Nanobody variants against RsmD

The target is the 16S rRNA (guanine(966)-N(2))-methyltransferase RsmD from Brochothrix thermosphacta.

Target sequence: MRVVAGSVRNHQLKAVPGDKTRPTTDKIKESMFNIIGPYFDGGKALDLFAGSGGLGIEALSRGIEETVFVDQAAPAIKIIQENIAKCHLEERAIVKKGEALQTLKQLGASGESYQLIFLDPPYNFHEMDALLIKIEELKMVTTSSIIIVEHEKTYELEDTIGGFKRFKQALYGITSLSFYELGE

Starting nanobody, numbered sequentially along the chain: EVQVVESGGGLVQPGGSLRLSCAASGFPQIYTIDQYAWYRQAPGNQHERVAIIRSTGKTIYRDSVKGRFTISRDNAKNTGYLQMNSLKSEDTAVYYCATLFLSDIPGVLWLVYWGQGTQVTVSS

Predicted starting complex, target first:
């Protein structure tokens, strides 16, 4: 897996050891960023189930100013930090080990808003709509923000969740990408 | 072959206007154009996103161009437009059109094609 475009393109990223059930291809990542970018001139990103950090690092490479990387697993945190260091992005990255909802509440208390939020939870996660509702309640987004949800196509998400409206959905095999923005 | 061609750039005085065009052709019929985006790059700078228009009609503008620039699209002509009014010296750049092609066919990747760029120079 590599950084596809931007300031640190072609850097190789390490995968989290033992996690072979979630291969994110460079092509799927490129297609995702074609929709949400393809480039940015600042703003913040949140990678709430960061894994190897591939999405958050890609956002930094494409012009996002700062990414917060969150994962509960210690092996993932180690890999995120290694990948950030390989790309020389330490000063633009905040790495937090924690459970997603609890960490979201902590981040929301700071009053910061995010231009991009990536939600790629583990296969058995059941509460995607609750996360979106909480993000809205905590005022963590603006009208130009995008929330990107990676989920199995069999886990159906509604077109409207709270104040969010899905404006695009892409299907790649068994994986679905859903793109939400505030409808206001 | 897919082609994205910008036109309409040139030299203009401060306060002047230009209209850029972005014409797309040669793409397979499984694709539709979901989005036109205008980017600009001045020498020594990174690309800046100037404006986006989605197939839904939603527009997003860079703050520094809001109220001066208007993005629009003509779906019958597969062309996007950027009307630039009240031009300033800091608007001087090469302007690039990025077109997002989407397909509803599962497994087909969504693709961005860039034009070659058109120079806009705002100078007295």
């Amino acid at each position: 897996m590599r950084v596809v475009a931007g300031s640190v393109r072609n850097h190789q990223l390490k995968a989290v050891p033992g996690d072979k059930t979630r291969p994110t291809t460079d092509k799927i990542k490129e297609s995702m960023f074609n929709i949400i970018g393809p480039y940015f001139d600042g703003g913040k990103a949140l990678d709430l189930f960061a894994g190897s950090g591939g999405l958050g690092i890609e956002a930094l490479s494409r012009g996002i100013e700062e990414t917060v990387f969150v994962d509960q697993a210690a092996p993932a945190i180690k890999i995120i930090q290694e990948n950030i260091a390989k790309c020389h992005l330490e000063e633009r990255a905040i790495v937090k080990k924690g459970e997603a909802l609890q960490t979201l509440k902590q981040l929301g208390a700071s009053g910061e808003s995010y231009q991009l939020i990536f939600l790629d939870p583990p296969y058995n996660f059941h509460e995607m709509d609750a996360l979106l509702i909480k993000i809205e309640e905590l005022k963590m987004v603006t009208t130009s923000s995008i929330i990107i949800v990676e989920h199995e196509k069999t886990y159906e998400l509604e077109d409207t969740i709270g104040g969010f409206k899905r404006f695009k959905q892409a299907l790649y095999g068994i994986t679905s990408l859903s793109f939400y923005e505030l409808g206001e | 072959e897919v082609q994205v061609v910008e036109s309409g750039g040139g030299l203009v005085q401060p306060g002047g206007s230009l209209r850029l065009s972005c014409a797309a052709s040669g793409f397979p019929q499984i694709y539709t154009i979901d989005q036109y985006a205008w980017y600009r790059q001045a020498p020594g700078n990174q690309h800046e996103r100037v404006a986006i228009i989605r197939s839904t009609g939603k527009t997003i503008y860079r703050d520094s161009v809001k109220g001066r620039f208007t993005i629009s699209r003509d779906n019958a002509k597969n062309t996007g437009y950027l009307q630039m009014n009240s031009l300033k010296s800091e608007d001087t750049a090469v302007y690039y059109c990025a077109t997002l092609f989407l397909s509803d066919i599962p497994g087909v990747l969504w693709l961005v094609y860039w034009g070659q760029g058109t120079q806009v120079t705002v100078s007295s």

All structures and binding outcomes here are computer predictions, not measurements.

1. Problem: The starting binder is the first baseline, and its V112, in CDR3, rests against target N34. What does V to N at position 112 do to binding? Solution: Predicted binding becomes weaker, so valine stays. The variant has no reliable pose, but a polar amide probably packs less well here.

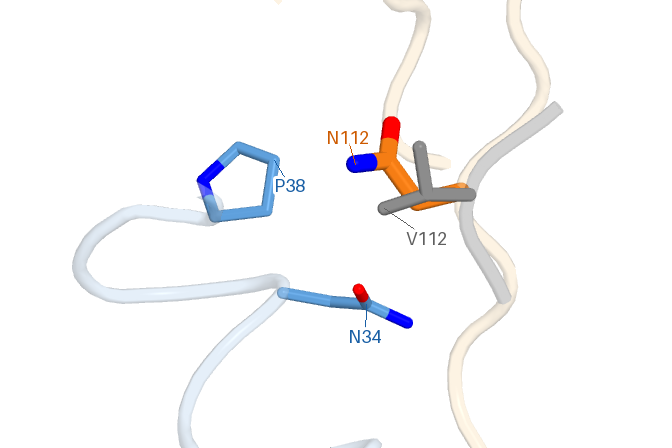
V to N at position 112, with the old side chain gray, the new one orange, and target N34 and P38 blue. Dashes in these pictures mark polar contacts in a single prediction; the text follows the consensus of the predictions, so the two can differ.

2. Problem: Binder K58, in CDR2, forms a salt bridge with target E181 and a hydrogen bond to the target's T143 backbone. Is K to Y at position 58 affinity-enhancing, affinity-reducing or neutral? Solution: It is predicted to be affinity-reducing and is dropped. Its placement is uncertain, but losing the positive charge beside E181 is a likely cause.

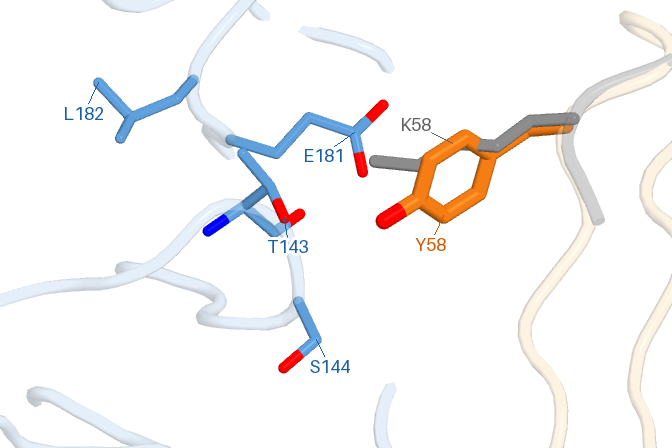
K to Y at position 58, laid onto the baseline pose, with target T143, S144, E181 and L182.

3. Problem: Binder D34, in CDR1, lies against target K168 and forms a salt bridge with it. Does D to M at position 34 give a tighter or looser binder than the baseline? Solution: Looser, as modelled, so aspartate stays. No dependable pose emerges; a longer, greasy side chain may fit poorly beside the charged lysine.

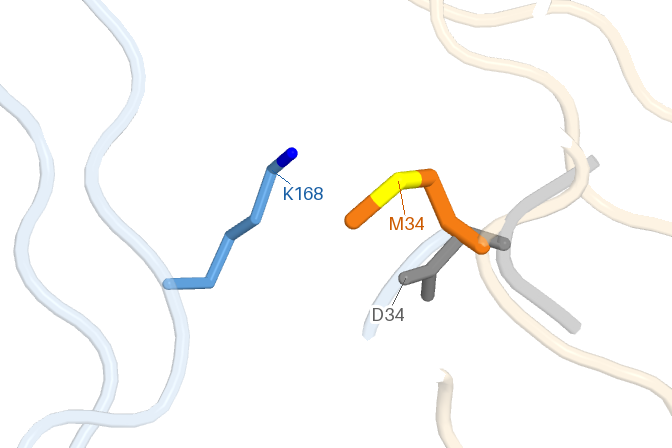
D to M at position 34, with target K168.

4. Problem: Binder R54, in CDR2, leans on target F167 and forms a salt bridge with target E181. What happens if we go with R to Y at position 54? Solution: Computed binding gets weaker, and arginine stays. The new contacts are unclear, but tyrosine cannot pair charges with E181, which may contribute.

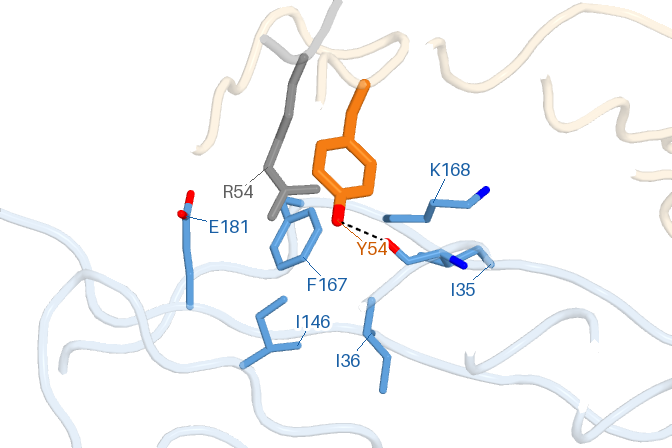
R to Y at position 54, with target I35, I36, I146, F167, K168 and E181.

5. Problem: Binder W110, in CDR3, touches target I35, K168, Q169 and A170, while its backbone hydrogen-bonds to target S31 and N34. What consequence does W to M at position 110 have? Solution: Binding is predicted to weaken, and the baseline stands. With no trustworthy pose for the methionine variant, the contacts do not explain why.

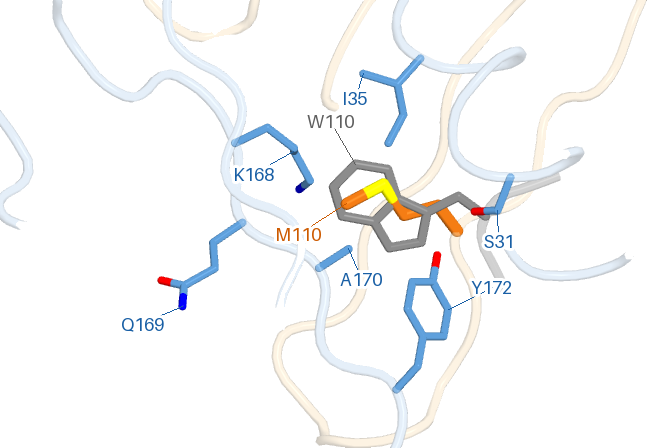
W to M at position 110, with target S31, I35, K168, Q169, A170 and Y172.

6. Problem: Binder L109, in CDR3, sits against target K27 and Y172. How would you classify L to N at position 109 for affinity? Solution: Affinity-reducing, by prediction, so leucine stays. The variant cannot be placed reliably, but asparagine is probably too polar for the tyrosine ring and the lysine's hydrocarbon stem.

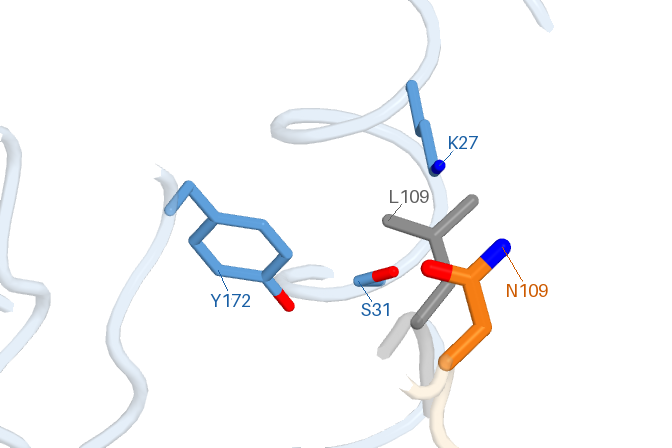
L to N at position 109, with target K27, S31 and Y172.

7. Problem: L to P at position 109 replaces the same leucine beside target K27 and Y172. Is this variant tighter or looser than the baseline? Solution: It is expected to be looser and is set aside. Its pose is unresolved; proline may lack leucine's reach and could also distort the loop.

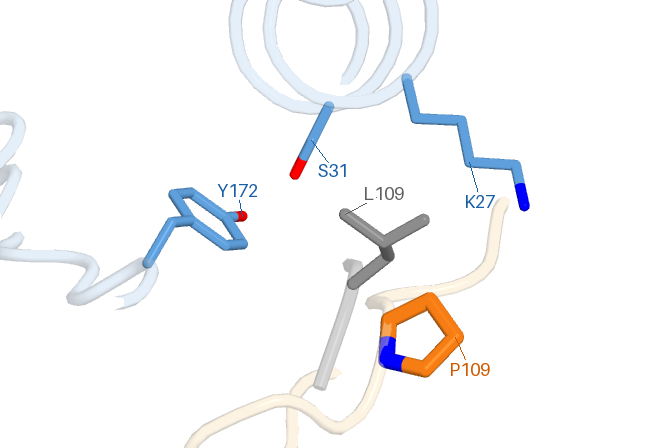
L to P at position 109, laid onto the baseline pose, with target K27, S31 and Y172.

8. Problem: R to W at position 54 puts a broad ring in place of the arginine that meets target F167 and E181. What happens to binding? Solution: It gets weaker in the model, so the baseline holds. The geometry is uncertain, but aromatic bulk apparently cannot make up for arginine's pairing with E181.

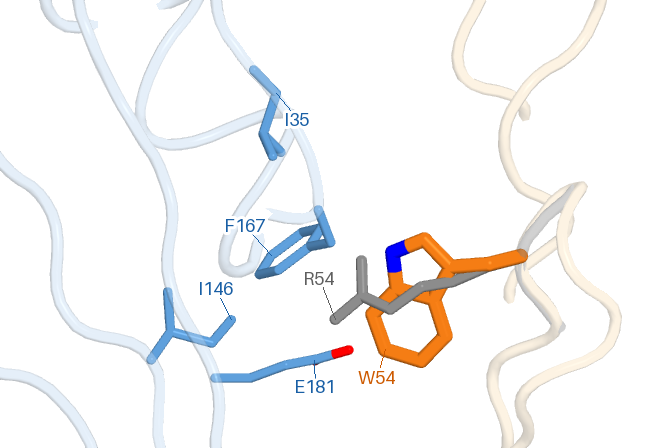
R to W at position 54, laid onto the baseline pose, with target I35, I146, F167 and E181.

9. Problem: R to K at position 54 keeps a positive charge where arginine meets target F167 and E181. What is the consequence for binding? Solution: Predicted binding becomes weaker, and arginine remains. No firm pose results. Charge alone seems insufficient, so arginine's length and flat guanidinium group may both matter.

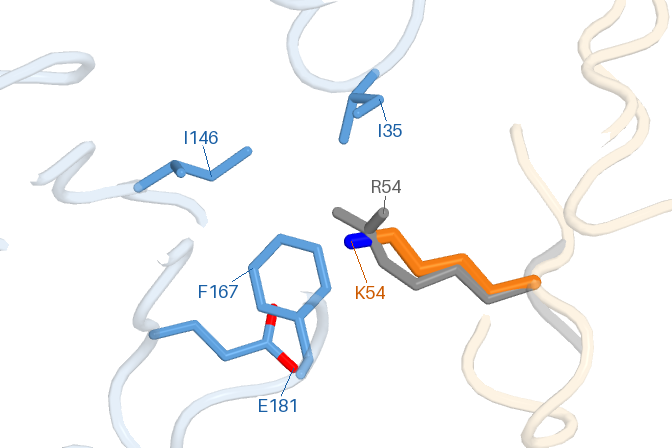
R to K at position 54, laid onto the baseline pose, with target I35, I146, F167 and E181.

10. Problem: K to N at position 58 puts an amide in place of the lysine that links target T143 and E181. Does it enhance affinity, reduce it or neither? Solution: It reduces predicted affinity and is not kept. Its contacts are uncertain, but as with tyrosine, the missing charge is a plausible reason.

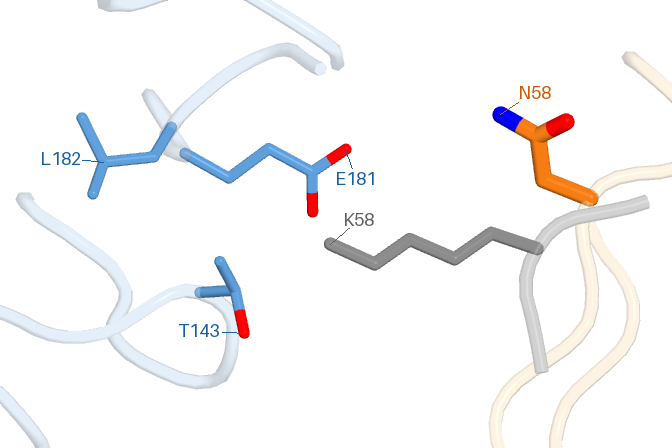
K to N at position 58, with target T143, E181 and L182.

11. Problem: D to Y at position 34 replaces the aspartate paired with target K168. Is the result tighter or looser than the baseline? Solution: Looser, as computed, and the baseline stays. There is no reliable pose, though this result and the methionine one suggest that large, uncharged side chains fit poorly here.

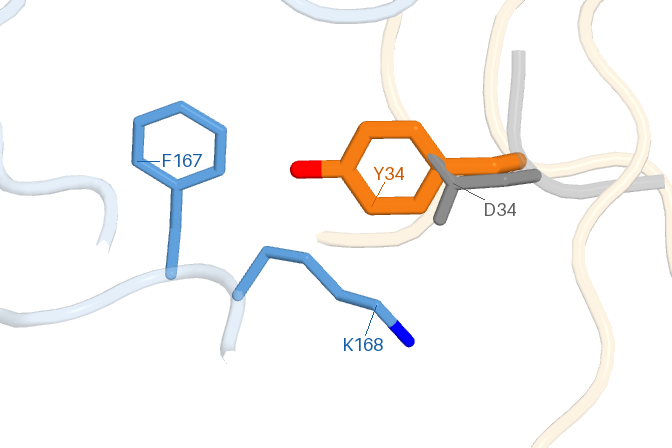
D to Y at position 34, with target F167 and K168.

12. Problem: Binder S55, in CDR2, only grazes target K168. What happens with S to Q at position 55? Solution: Nothing really; predicted binding is roughly unchanged, and serine stays. Glutamine also just brushes K168, while binder D34 loses its packing against that lysine. Position 55 seems too peripheral to matter much.

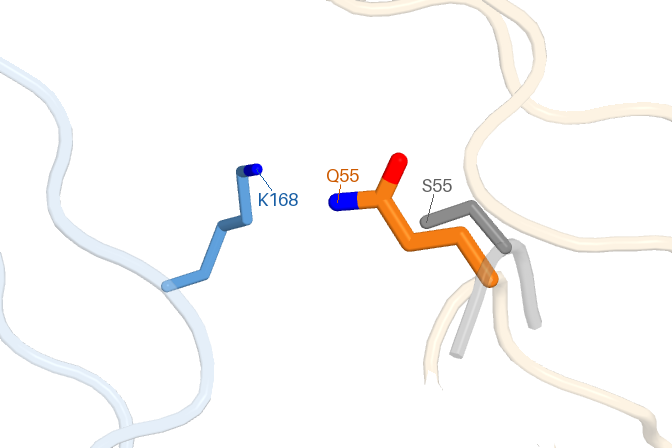
S to Q at position 55, with target K168.

13. Problem: Binder L102, in CDR3, rests against target K168. What consequence does L to T at position 102 have? Solution: Predicted binding becomes much stronger, and this variant becomes the baseline. Threonine keeps the packing and adds a hydrogen bond to K168. Elsewhere, binder K58 gains a hydrogen bond to the target's L182 backbone, and binder I60 and W110 now meet target S144 and F179, respectively. A small polar residue probably suits the lysine better and may let the binder settle closer.

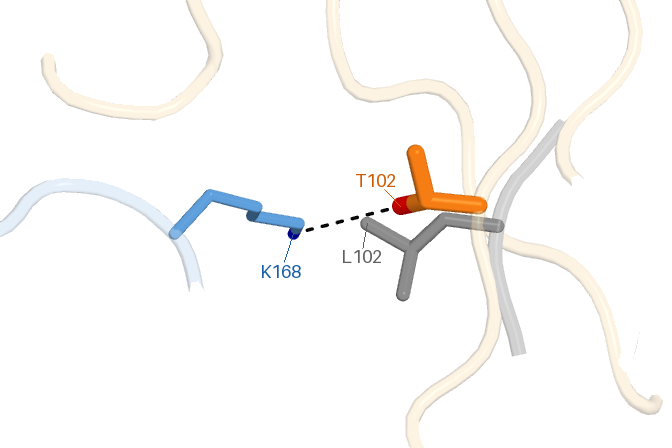
L to T at position 102, with target K168.

14. Problem: Binder I60, in CDR2, now lies against target S144. Is I to S at position 60 affinity-enhancing, affinity-reducing or neutral? Solution: Affinity-reducing in the model, so isoleucine stays. Serine hardly reaches S144, which suggests that the lost packing matters.

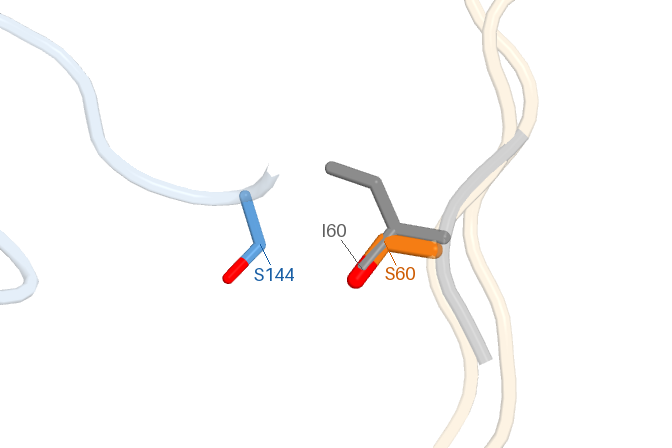
I to S at position 60, with target S144.

15. Problem: W to A at position 110 removes the ring that touches target I35, K168, Q169, A170 and F179. Is the variant tighter or looser than the baseline? Solution: It is predicted to be far tighter and becomes the baseline, retaining T102. Alanine keeps the backbone hydrogen bonds to target S31 and N34 and nestles against target S31 and I35. Binder L109 gains contact with target S31, and binder E48 with target D41. A tiny side chain may let the loop approach the target helix as tryptophan and methionine cannot, though the methionine result comes from a different baseline.

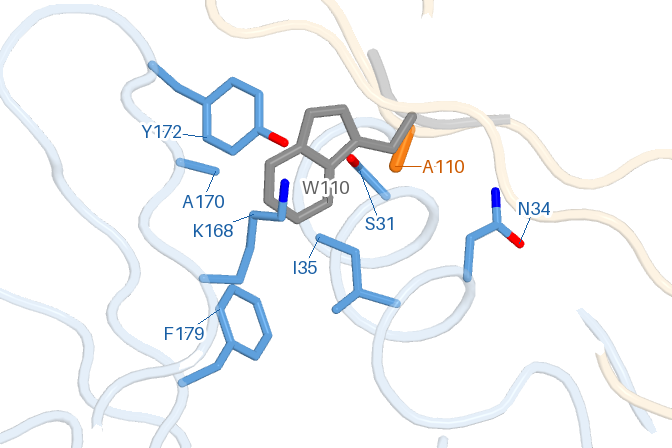
W to A at position 110, with target S31, N34, I35, K168, A170, Y172 and F179.

16. Problem: Binder D34 still forms its salt bridge with target K168. What happens if we go with D to S at position 34? Solution: Computed binding is about the same, and aspartate stays. Serine makes no consistent target contact, and binder T102 loses its hydrogen bond to K168. That lysine instead gains a salt bridge with binder D104 and a hydrogen bond to the binder's S103 backbone. These may compensate, in a rearrangement that a small residue perhaps permits.

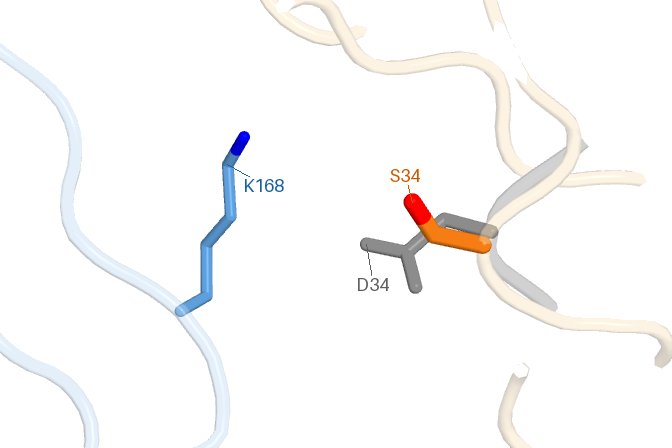
D to S at position 34, with target K168.

17. Problem: Binder L111, in CDR3, makes only glancing contact with target N34. What consequence does L to K at position 111 have? Solution: Essentially none is predicted, and leucine stays. Lysine likewise just skims N34, so neither side chain seems to contribute much.

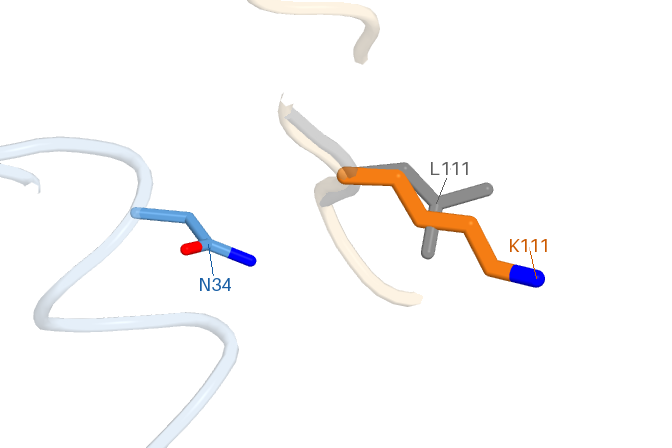
L to K at position 111, with target N34.

The best design overall combines L to T at position 102 with W to A at position 110. It is predicted to bind far better than the start, and its interface is modelled with confidence.

Final sequence: EVQVVESGGGLVQPGGSLRLSCAASGFPQIYTIDQYAWYRQAPGNQHERVAIIRSTGKTIYRDSVKGRFTISRDNAKNTGYLQMNSLKSEDTAVYYCATLFTSDIPGVLALVYWGQGTQVTVSS

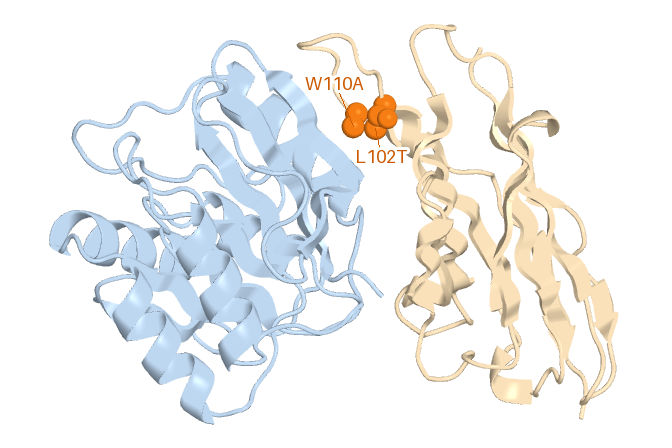
The final complex, with the target pale blue, the binder pale orange, and binder T102 and A110 as orange spheres.

What does this target want from a binder? Along the target's helical stretch from K27 to I35, the predictions favor nonpolar packing from binder L100, L109 and V112, with a very small residue at position 110 whose backbone supplies hydrogen bonds. Binder P106 and G107 hold the same loop against target L171. Beside target K168, the predictions favor small polar partners, especially threonine at binder position 102, with aspartate or serine at 34.

Around target E181, they favor arginine at binder position 54 and lysine at 58, with isoleucine at 60 reaching target S144. The framework also makes contacts, though no step tests them: binder Y39 and W114 cover target P38 and Y39, and binder R62 pairs with target D41.

The predictions argue against large uncharged residues at binder position 34, aromatics or even lysine at 54, loss of the charge at 58, and methionine at 110. They also disfavor short polar residues at 60, 109 and 112, and proline at 109. Binder positions 55 and 111 appear indifferent to the replacements tried.